# Mutating a nanobody against an XisI family protein

The target was an element excision factor XisI family protein from Thiotrichales. Its site combined strand residues with neighbouring loops and presented a mix of hydrophobic, polar and acidic side chains.

Target sequence: METSIVFYQRCIKQILNEYALLQTAQLTTELVFDDERGHYLVLWLGWNGHKRIHECAIHIDIINDKIVIQWNDTEELLEDSLLSLGVPKEHIIIGTIPPLLSASSHENNQTYSRAA

Starting nanobody (VHH): QVQLVESGGGLVQAGDSLRLSCAASGRTISDLVMAWFRQAPGKEREFVAAINLDGDRTYYADSVRGRFTISKDNAKNTVNLRMNSLKSEDTAIYYCAANVAPSILRLLNPERVDYWGQGTQVTVSS

Modelled complex:
């Protein structure tokens, strides 16, 4: 019998493992899964010329039986992916809003939509 | 170490079409997320369109959706912007941009862009 936490862990790992297939000549994608503490990270590691790249691409936590998206610097629609795997919407918390979607000091701020 | 050179700008009439090209050197475009920005006189540089590593996902500003098409040509190592139904509001310097990290969201912020081209002028007269 699968508990809700075990189910959420599996959903997160499925999404992040698929993302980890993304590689370039300059970057590797590394996964850090901590089931005991409920932390799930995707890291970009590599080099841009002389500049070391060591950055968090995605950070998801499980907190109080809910999935919390703490950081997403990628194009992945993490909430949609979790919903499609069967995670209830009320158990998905958006922990941050990407700065580029803000209606800040950039009047007529760029908006974007996904084209298939 | 990556150089981006735009071409194809010019003076056109409203309703015309134009194709911009951005030639990349120093790195294959299959390893870069790429975008077009534009800057009209007296305005801030704004996002126009972006394309991911594989070219299978594209993103557009609402003001250009349905009129502009971004694409990659891996054989020529170029990213292109086909602009249809041009309006006077499209008059701007168009800039090519590229990032090494495979994040479109990062590329949408001009301050987080790794590489910029020099720009090409597009002028649309009515």

All structures and changes in binding were predicted by computation, and none was measured. Numbering runs sequentially along each chain and follows no antibody scheme.

At the start, the binder's CDR3 lay across target Leu27, Trp44, Glu55 and the Asp73–Glu75 loop, while CDR1 met target Thr24 and Gln26. Each step mutated the incumbent, the best design so far, and was compared with it. Mutations always refer to the binder.

## Step 1: P102K and I104T

In CDR3, Pro102 rested on target Leu27 and Trp44, and Ile104 on target Glu75. The double mutant ranked lower and was dropped. It could not be placed reliably, so its contacts were unknown, although a charged lysine would plausibly suit the proline's hydrophobic surroundings poorly.

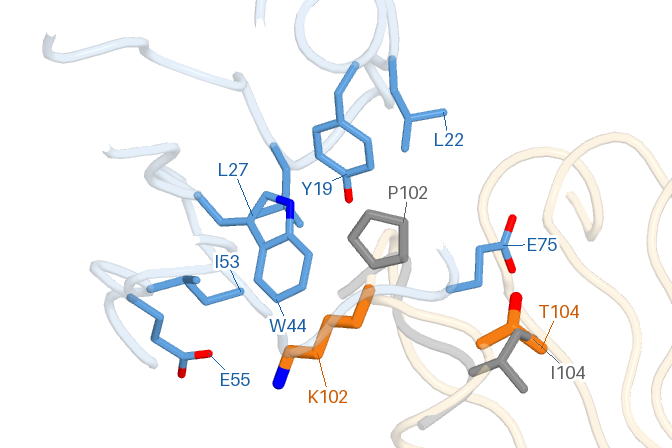
P102K and I104T laid onto the earlier pose, with old side chains in gray, new ones in orange and target residues, including Leu27, Trp44 and Glu75, in blue. Throughout, dashed lines are the polar contacts of just the one model drawn; the discussion ignores those that don't recur across predictions.

## Step 2: Y59Q

Tyr59 in CDR2 lay against target Tyr112 and Arg114. With glutamine there, predicted affinity was essentially unchanged, and the incumbent stayed. Gln59 made no lasting contact, suggesting that the ring's packing had contributed little.

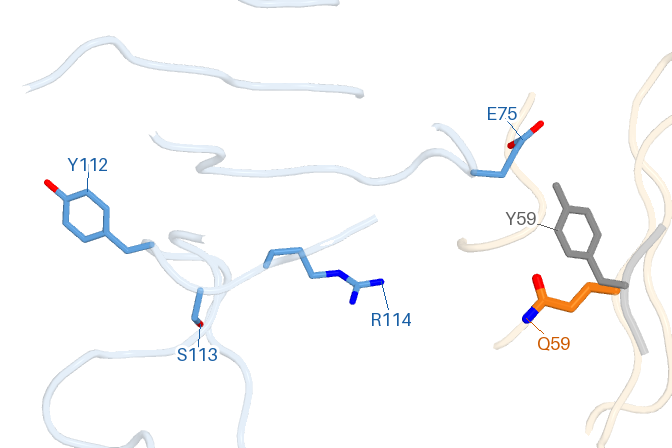
Y59Q with target Glu75, Tyr112, Ser113 and Arg114.

## Step 3: R27Y and N109D

Arg27 in CDR1 touched target Gln26, whereas Asn109 in CDR3 had no regular partner. Predicted binding was far stronger, and this variant became the incumbent.

In a shifted pose, Tyr27 kept the Gln26 contact and hydrogen-bonded to target Asn48 and the backbone of Gly49. Asp109 remained unengaged. A ring that packs while presenting a hydroxyl was the likelier source of the gain, but neither mutation was tested alone.

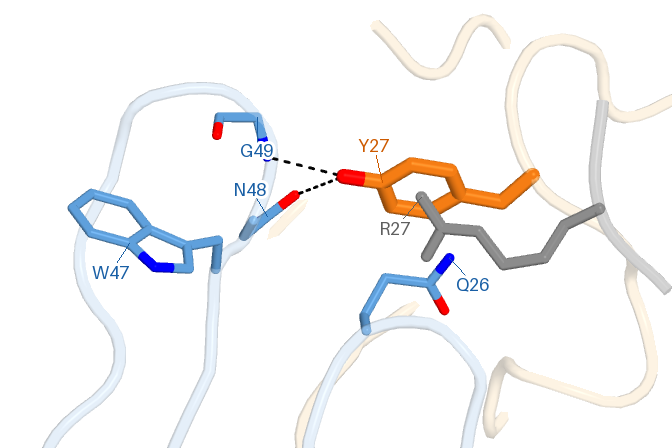
R27Y with target Gln26, Trp47, Asn48 and Gly49.

## Step 4: Y27V and L53Y

Tyr27 linked target Gln26, Asn48 and Gly49, and Leu53 in CDR2 leaned on target Thr24. Replacing them was predicted to weaken binding greatly, so the incumbent remained. No dependable pose emerged. Valine's side chain cannot form the tyrosine's hydrogen bonds, though added bulk at position 53 may also have mattered.

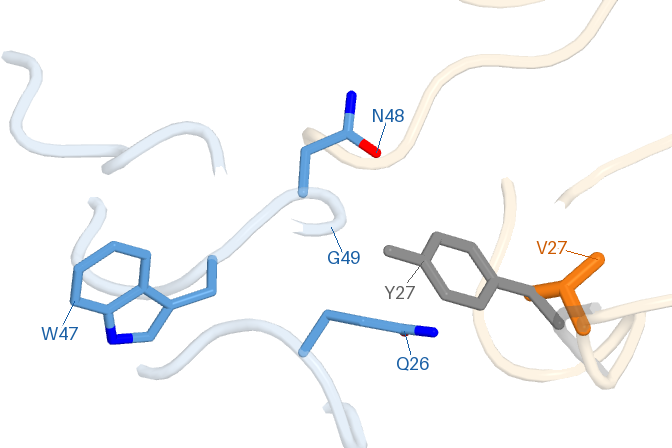
Y27V with target Gln26, Trp47, Asn48 and Gly49.

## Step 5: L105K

Leu105 in CDR3 sat against target Thr74. The lysine variant ranked higher and was carried forward.

The pose shifted, and Lys105 hydrogen-bonded to the backbone of target Asn72 and Thr74, packed against Asp73 and bonded through its own backbone to Glu75. Binder Pro102 also reached target Leu22. A flexible side chain ending in a positive charge probably suited this acidic loop and its carbonyls better than leucine.

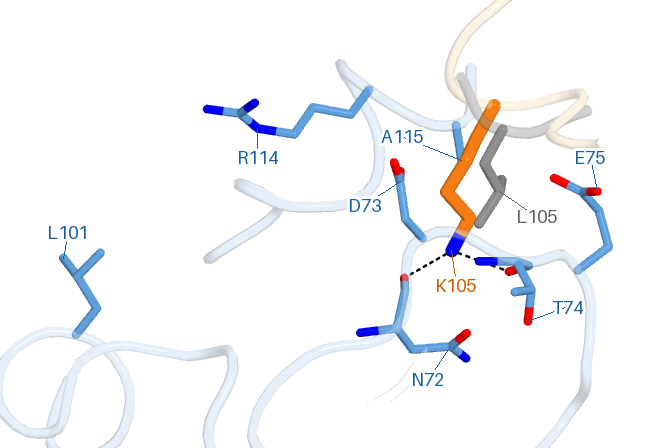
L105K with target Asn72, Asp73, Thr74 and Glu75.

## Step 6: A101L, D109N and D114N

Within CDR3, Ala101 touched target Trp44, Asp114 grazed target Asn48, and Asp109 had no stable contact. Predicted affinity was higher, and all three mutations were kept, returning position 109 to asparagine.

Leu101 extended across target Trp44 and Glu55, while contacts at 109 and 114 were unchanged. Binder Arg106 gained packing against target Asp73, and binder Arg112 lost its salt bridge to that residue. Better filling beside Trp44, less negative charge near an acidic site, or both could explain the gain.

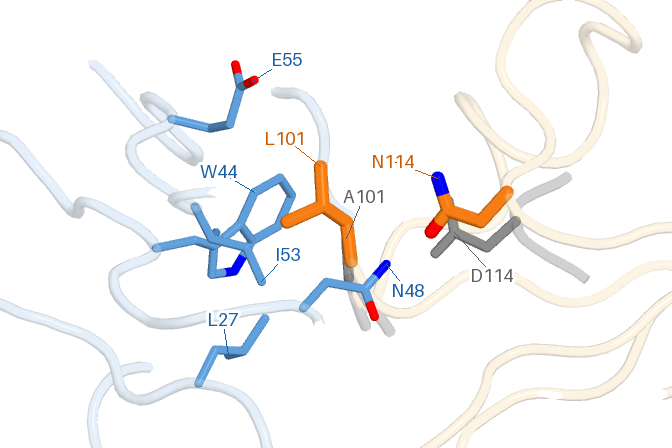
A101L and D114N with target Trp44, Asn48 and Glu55.

## Step 7: Y115W

Tyr115 in CDR3 hydrogen-bonded to target Asn48. The tryptophan variant ranked about level with the incumbent and was not adopted. Trp115 packed against Asn48 instead, apparently an even trade.

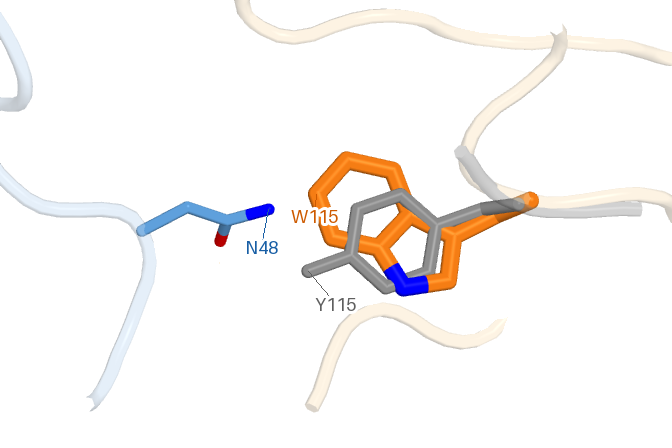
Y115W with target Asn48.

## Step 8: L53M, L101N and Y115L

Leu53 contacted target Leu22, Leu101 covered target Trp44 and Glu55, and Tyr115 bonded to target Asn48. Predicted binding was far weaker, and the mutations were discarded.

Met53 touched target Thr24 instead, and Leu115 disengaged. Asn101 stayed on Trp44 and hydrogen-bonded to Glu55, but binder Pro102 lost target Leu27. The new bond may not have repaid the lost hydrophobic packing, though the mutations' effects could not be separated.

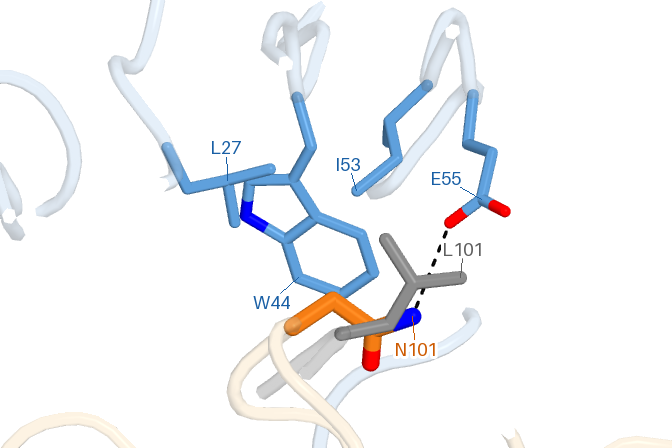
L101N with target Leu27, Trp44, Ile53 and Glu55.

## Step 9: L53F, R106Q and L108E

Leu53 met target Leu22. In CDR3, Arg106 formed salt bridges with target Glu55 and Asp73, and Leu108 lay on target Tyr112. This combination ranked lower and was set aside.

Phe53 touched Leu22 and Thr24 of the target, Gln106 made only a hydrogen bond to Asp73, and Glu108 had no persistent contact. Lost charge pairing was a likely cost, possibly compounded by the lost Tyr112 packing.

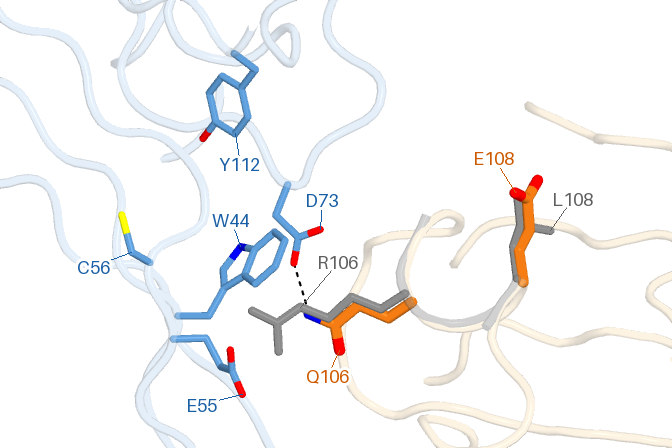
R106Q and L108E with target Glu55, Asp73 and Tyr112.

## Step 10: Y27N and K105S

Tyr27 engaged target Gln26, Asn48 and Gly49, while Lys105 held the target's Asn72–Glu75 stretch. Predicted affinity was lower with the pair replaced, and the incumbent stood.

Asn27 hydrogen-bonded only to Gln26, and Ser105 only to target Asp73. The shorter side chains probably lacked the reach of the originals, and contacts gained elsewhere, such as binder Phe47 on target Tyr112, did not appear to compensate.

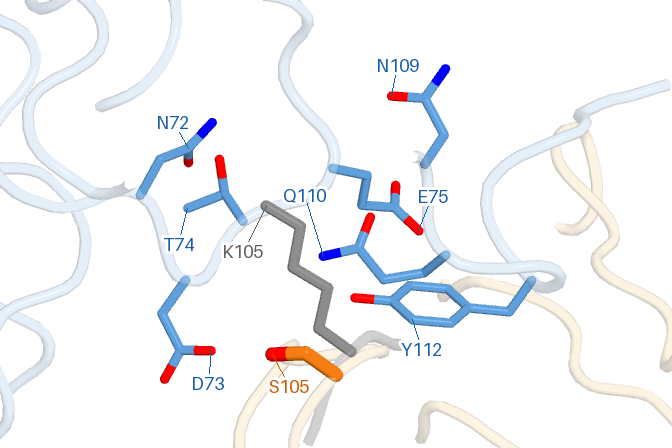
K105S with target Asn72, Asp73, Thr74 and Glu75.

## Step 11: D31V, L101Y and I104H

Asp31 in CDR1 touched target Thr24 and Ala25, and Leu101 target Trp44 and Glu55. Ile104 packed against target Glu75 and bonded to it through its backbone. The variant ranked far lower and was not kept.

Val31 met target Thr24 and Gln26, and Tyr101 added target Leu27, Ile53 and a hydrogen bond to Glu55. However, binder His104 and Lys105 lacked the backbone bonds to Glu75, and binder Leu53 and Pro102 left target Leu22. The bulkier residues may have displaced CDR3 despite making more contacts locally.

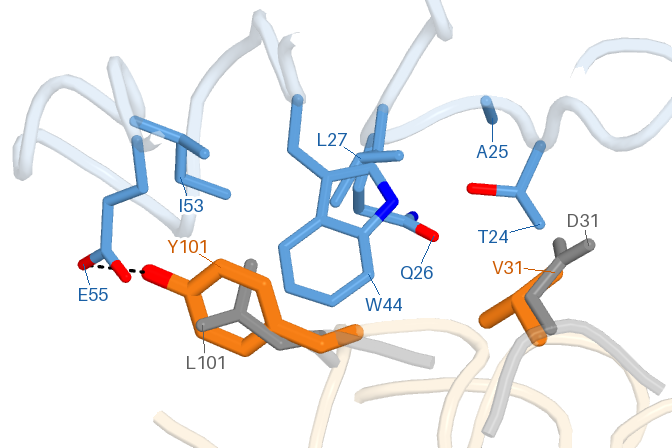
L101Y and D31V with target Thr24, Gln26, Leu27, Trp44, Ile53 and Glu55.

## Step 12: D31L, P102R and K105T

Asp31 bordered target Thr24 and Ala25, Pro102 nestled among target Leu22, Leu27 and Trp44, and Lys105 engaged target Asn72–Glu75. Together the mutations were predicted to weaken binding sharply, and none was retained.

The pose was too uncertain to assign contacts. As in step 1, a long, charged residue replaced a proline in a hydrophobic setting, a plausible cost alongside the removal of Lys105.

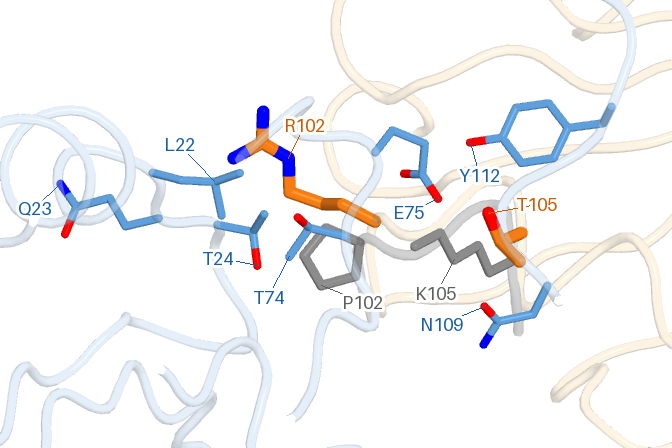
P102R and K105T laid onto the earlier pose, with target Leu22, Thr24, Thr74 and Glu75.

## Step 13: S103P

Ser103 in CDR3 touched target Trp44 and hydrogen-bonded to the backbone of target Asp73. Predicted binding was weaker with proline, so serine stayed.

Pro103 packed against target Trp44, Asp73 and Thr74 without that bond, and binder Ile104 and Arg106 lost packing on the acidic loop. Proline cannot donate a hydrogen bond and restricts the backbone, either of which could account for the result.

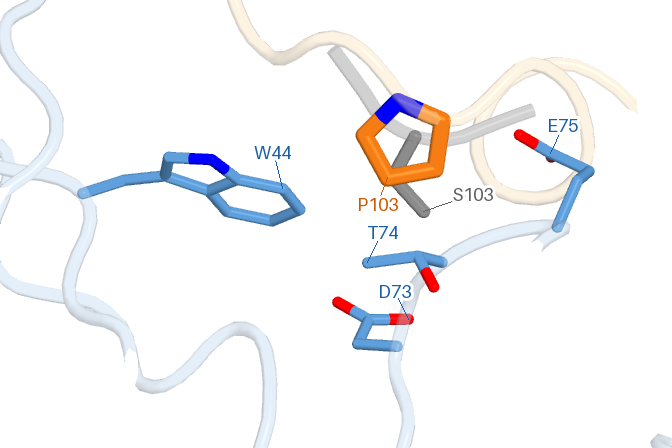
S103P with target Trp44, Asp73, Thr74 and Glu75.

## Step 14: R106E

Arg106 paired with the carboxylates of target Glu55 and Asp73. The charge reversal ranked lower and was rejected.

Glu106 sat close to the similarly charged Asp73. The pose shifted, and binder Ile104 lost its backbone bond to target Glu75. This single mutation supported the inference from step 9 that the site favored a positive charge here.

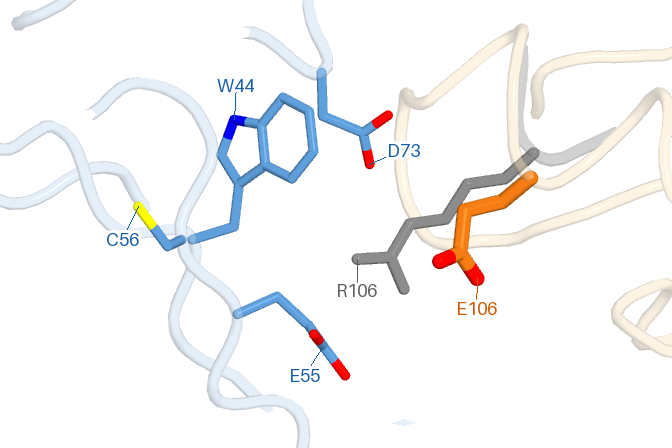
R106E with target Trp44, Glu55, Cys56 and Asp73.

## Step 15: I104E and K105R

Ile104 packed and bonded with target Glu75, and Lys105 ran along target Asn72–Glu75. Predicted affinity was much lower, leaving the incumbent in place.

Arg105 preserved the lysine's hydrogen bonds. Glu104 also kept its predecessor's contacts but placed a negative charge beside Glu75, and binder Leu53 lost target Leu22. Repulsion was the likelier cause, although a cost from arginine could not be excluded.

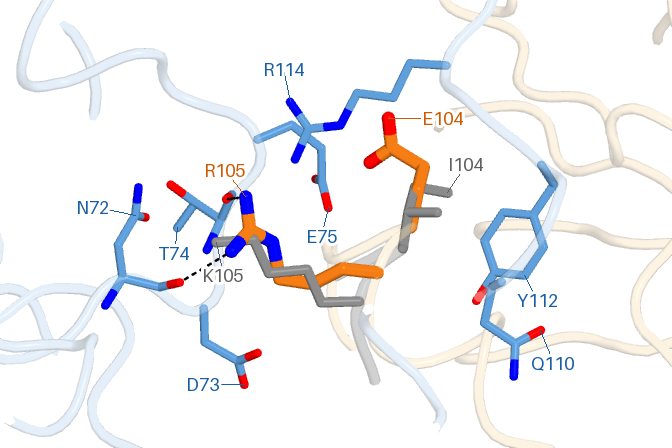
K105R and I104E with target Asn72, Asp73, Thr74 and Glu75.

## Step 16: D31E, R57K and L101F

Asp31 lay against target Thr24 and Ala25, and Leu101 against target Trp44 and Glu55. Arg57 in CDR2 had no consistent partner in the incumbent. The variant ranked lower and was not carried forward.

Glu31 kept Thr24 and hydrogen-bonded to target Gln26, Lys57 stayed unengaged, and Phe101 added target Ile53. These contacts did not explain the decline, though an aromatic ring at 101 had also accompanied the loss in step 11.

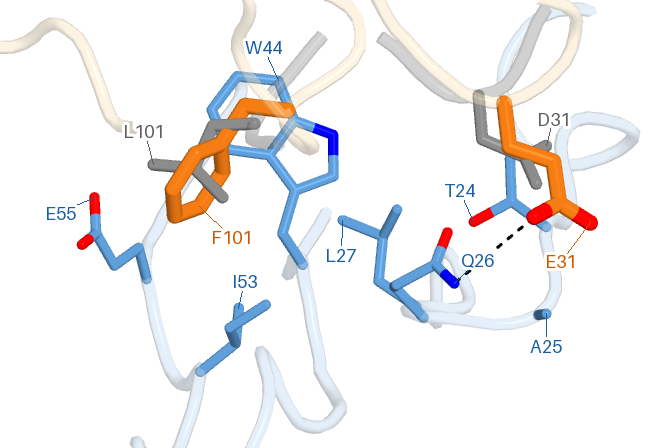
L101F and D31E with target Thr24, Gln26, Trp44, Ile53 and Glu55.

## The resulting design

The best design came from step 6 and ranked far higher than the start. It carried R27Y, A101L, L105K and D114N.

Final sequence: QVQLVESGGGLVQAGDSLRLSCAASGYTISDLVMAWFRQAPGKEREFVAAINLDGDRTYYADSVRGRFTISKDNAKNTVNLRMNSLKSEDTAIYYCAANVLPSIKRLLNPERVNYWGQGTQVTVSS

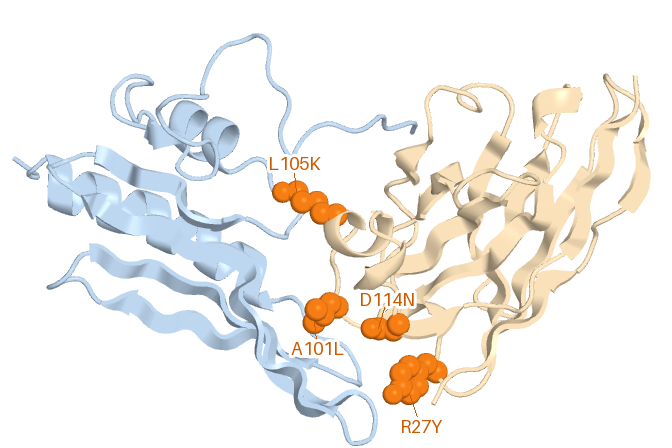
The whole final complex, with the target in pale blue, the binder in pale orange and side chains that differ from the start as orange spheres.

## What the predictions favored against this target

Binder positions 101–106 carried most of the modelled interface. Against the hydrophobic patch of target Leu22, Leu27 and Trp44, the predictions favored a compact proline at 102 beside a medium-sized aliphatic residue, leucine, at 101. In CDR1 they favored Tyr27, which spanned target Gln26, Asn48 and Gly49. These preferences came from combined mutations and remained tentative, as did that for nonpolar Ile104 beside target Glu75.

Single mutations gave firmer evidence at the target's acidic surface. The predictions favored a small hydrogen-bond donor, serine, at binder position 103, lysine at 105 to reach the backbone of target Asn72 and Thr74, and arginine at 106 to pair with target Glu55 and Asp73. Binder positions 59 and 115 tolerated glutamine and tryptophan, respectively.

The predictions argued against glutamate at 106 and proline at 103 and, less certainly, against an acid at 104, long cationic residues at 102, polar or aromatic residues at 101, and short side chains at 27 or 105. Extra contacts alone were a poor guide: the salt bridge from binder Arg112 to target Asp73 returned only in lower-ranking variants. The favored design matched the acidic surface with positive charge and hydrogen bonds while keeping the adjacent hydrophobic packing intact.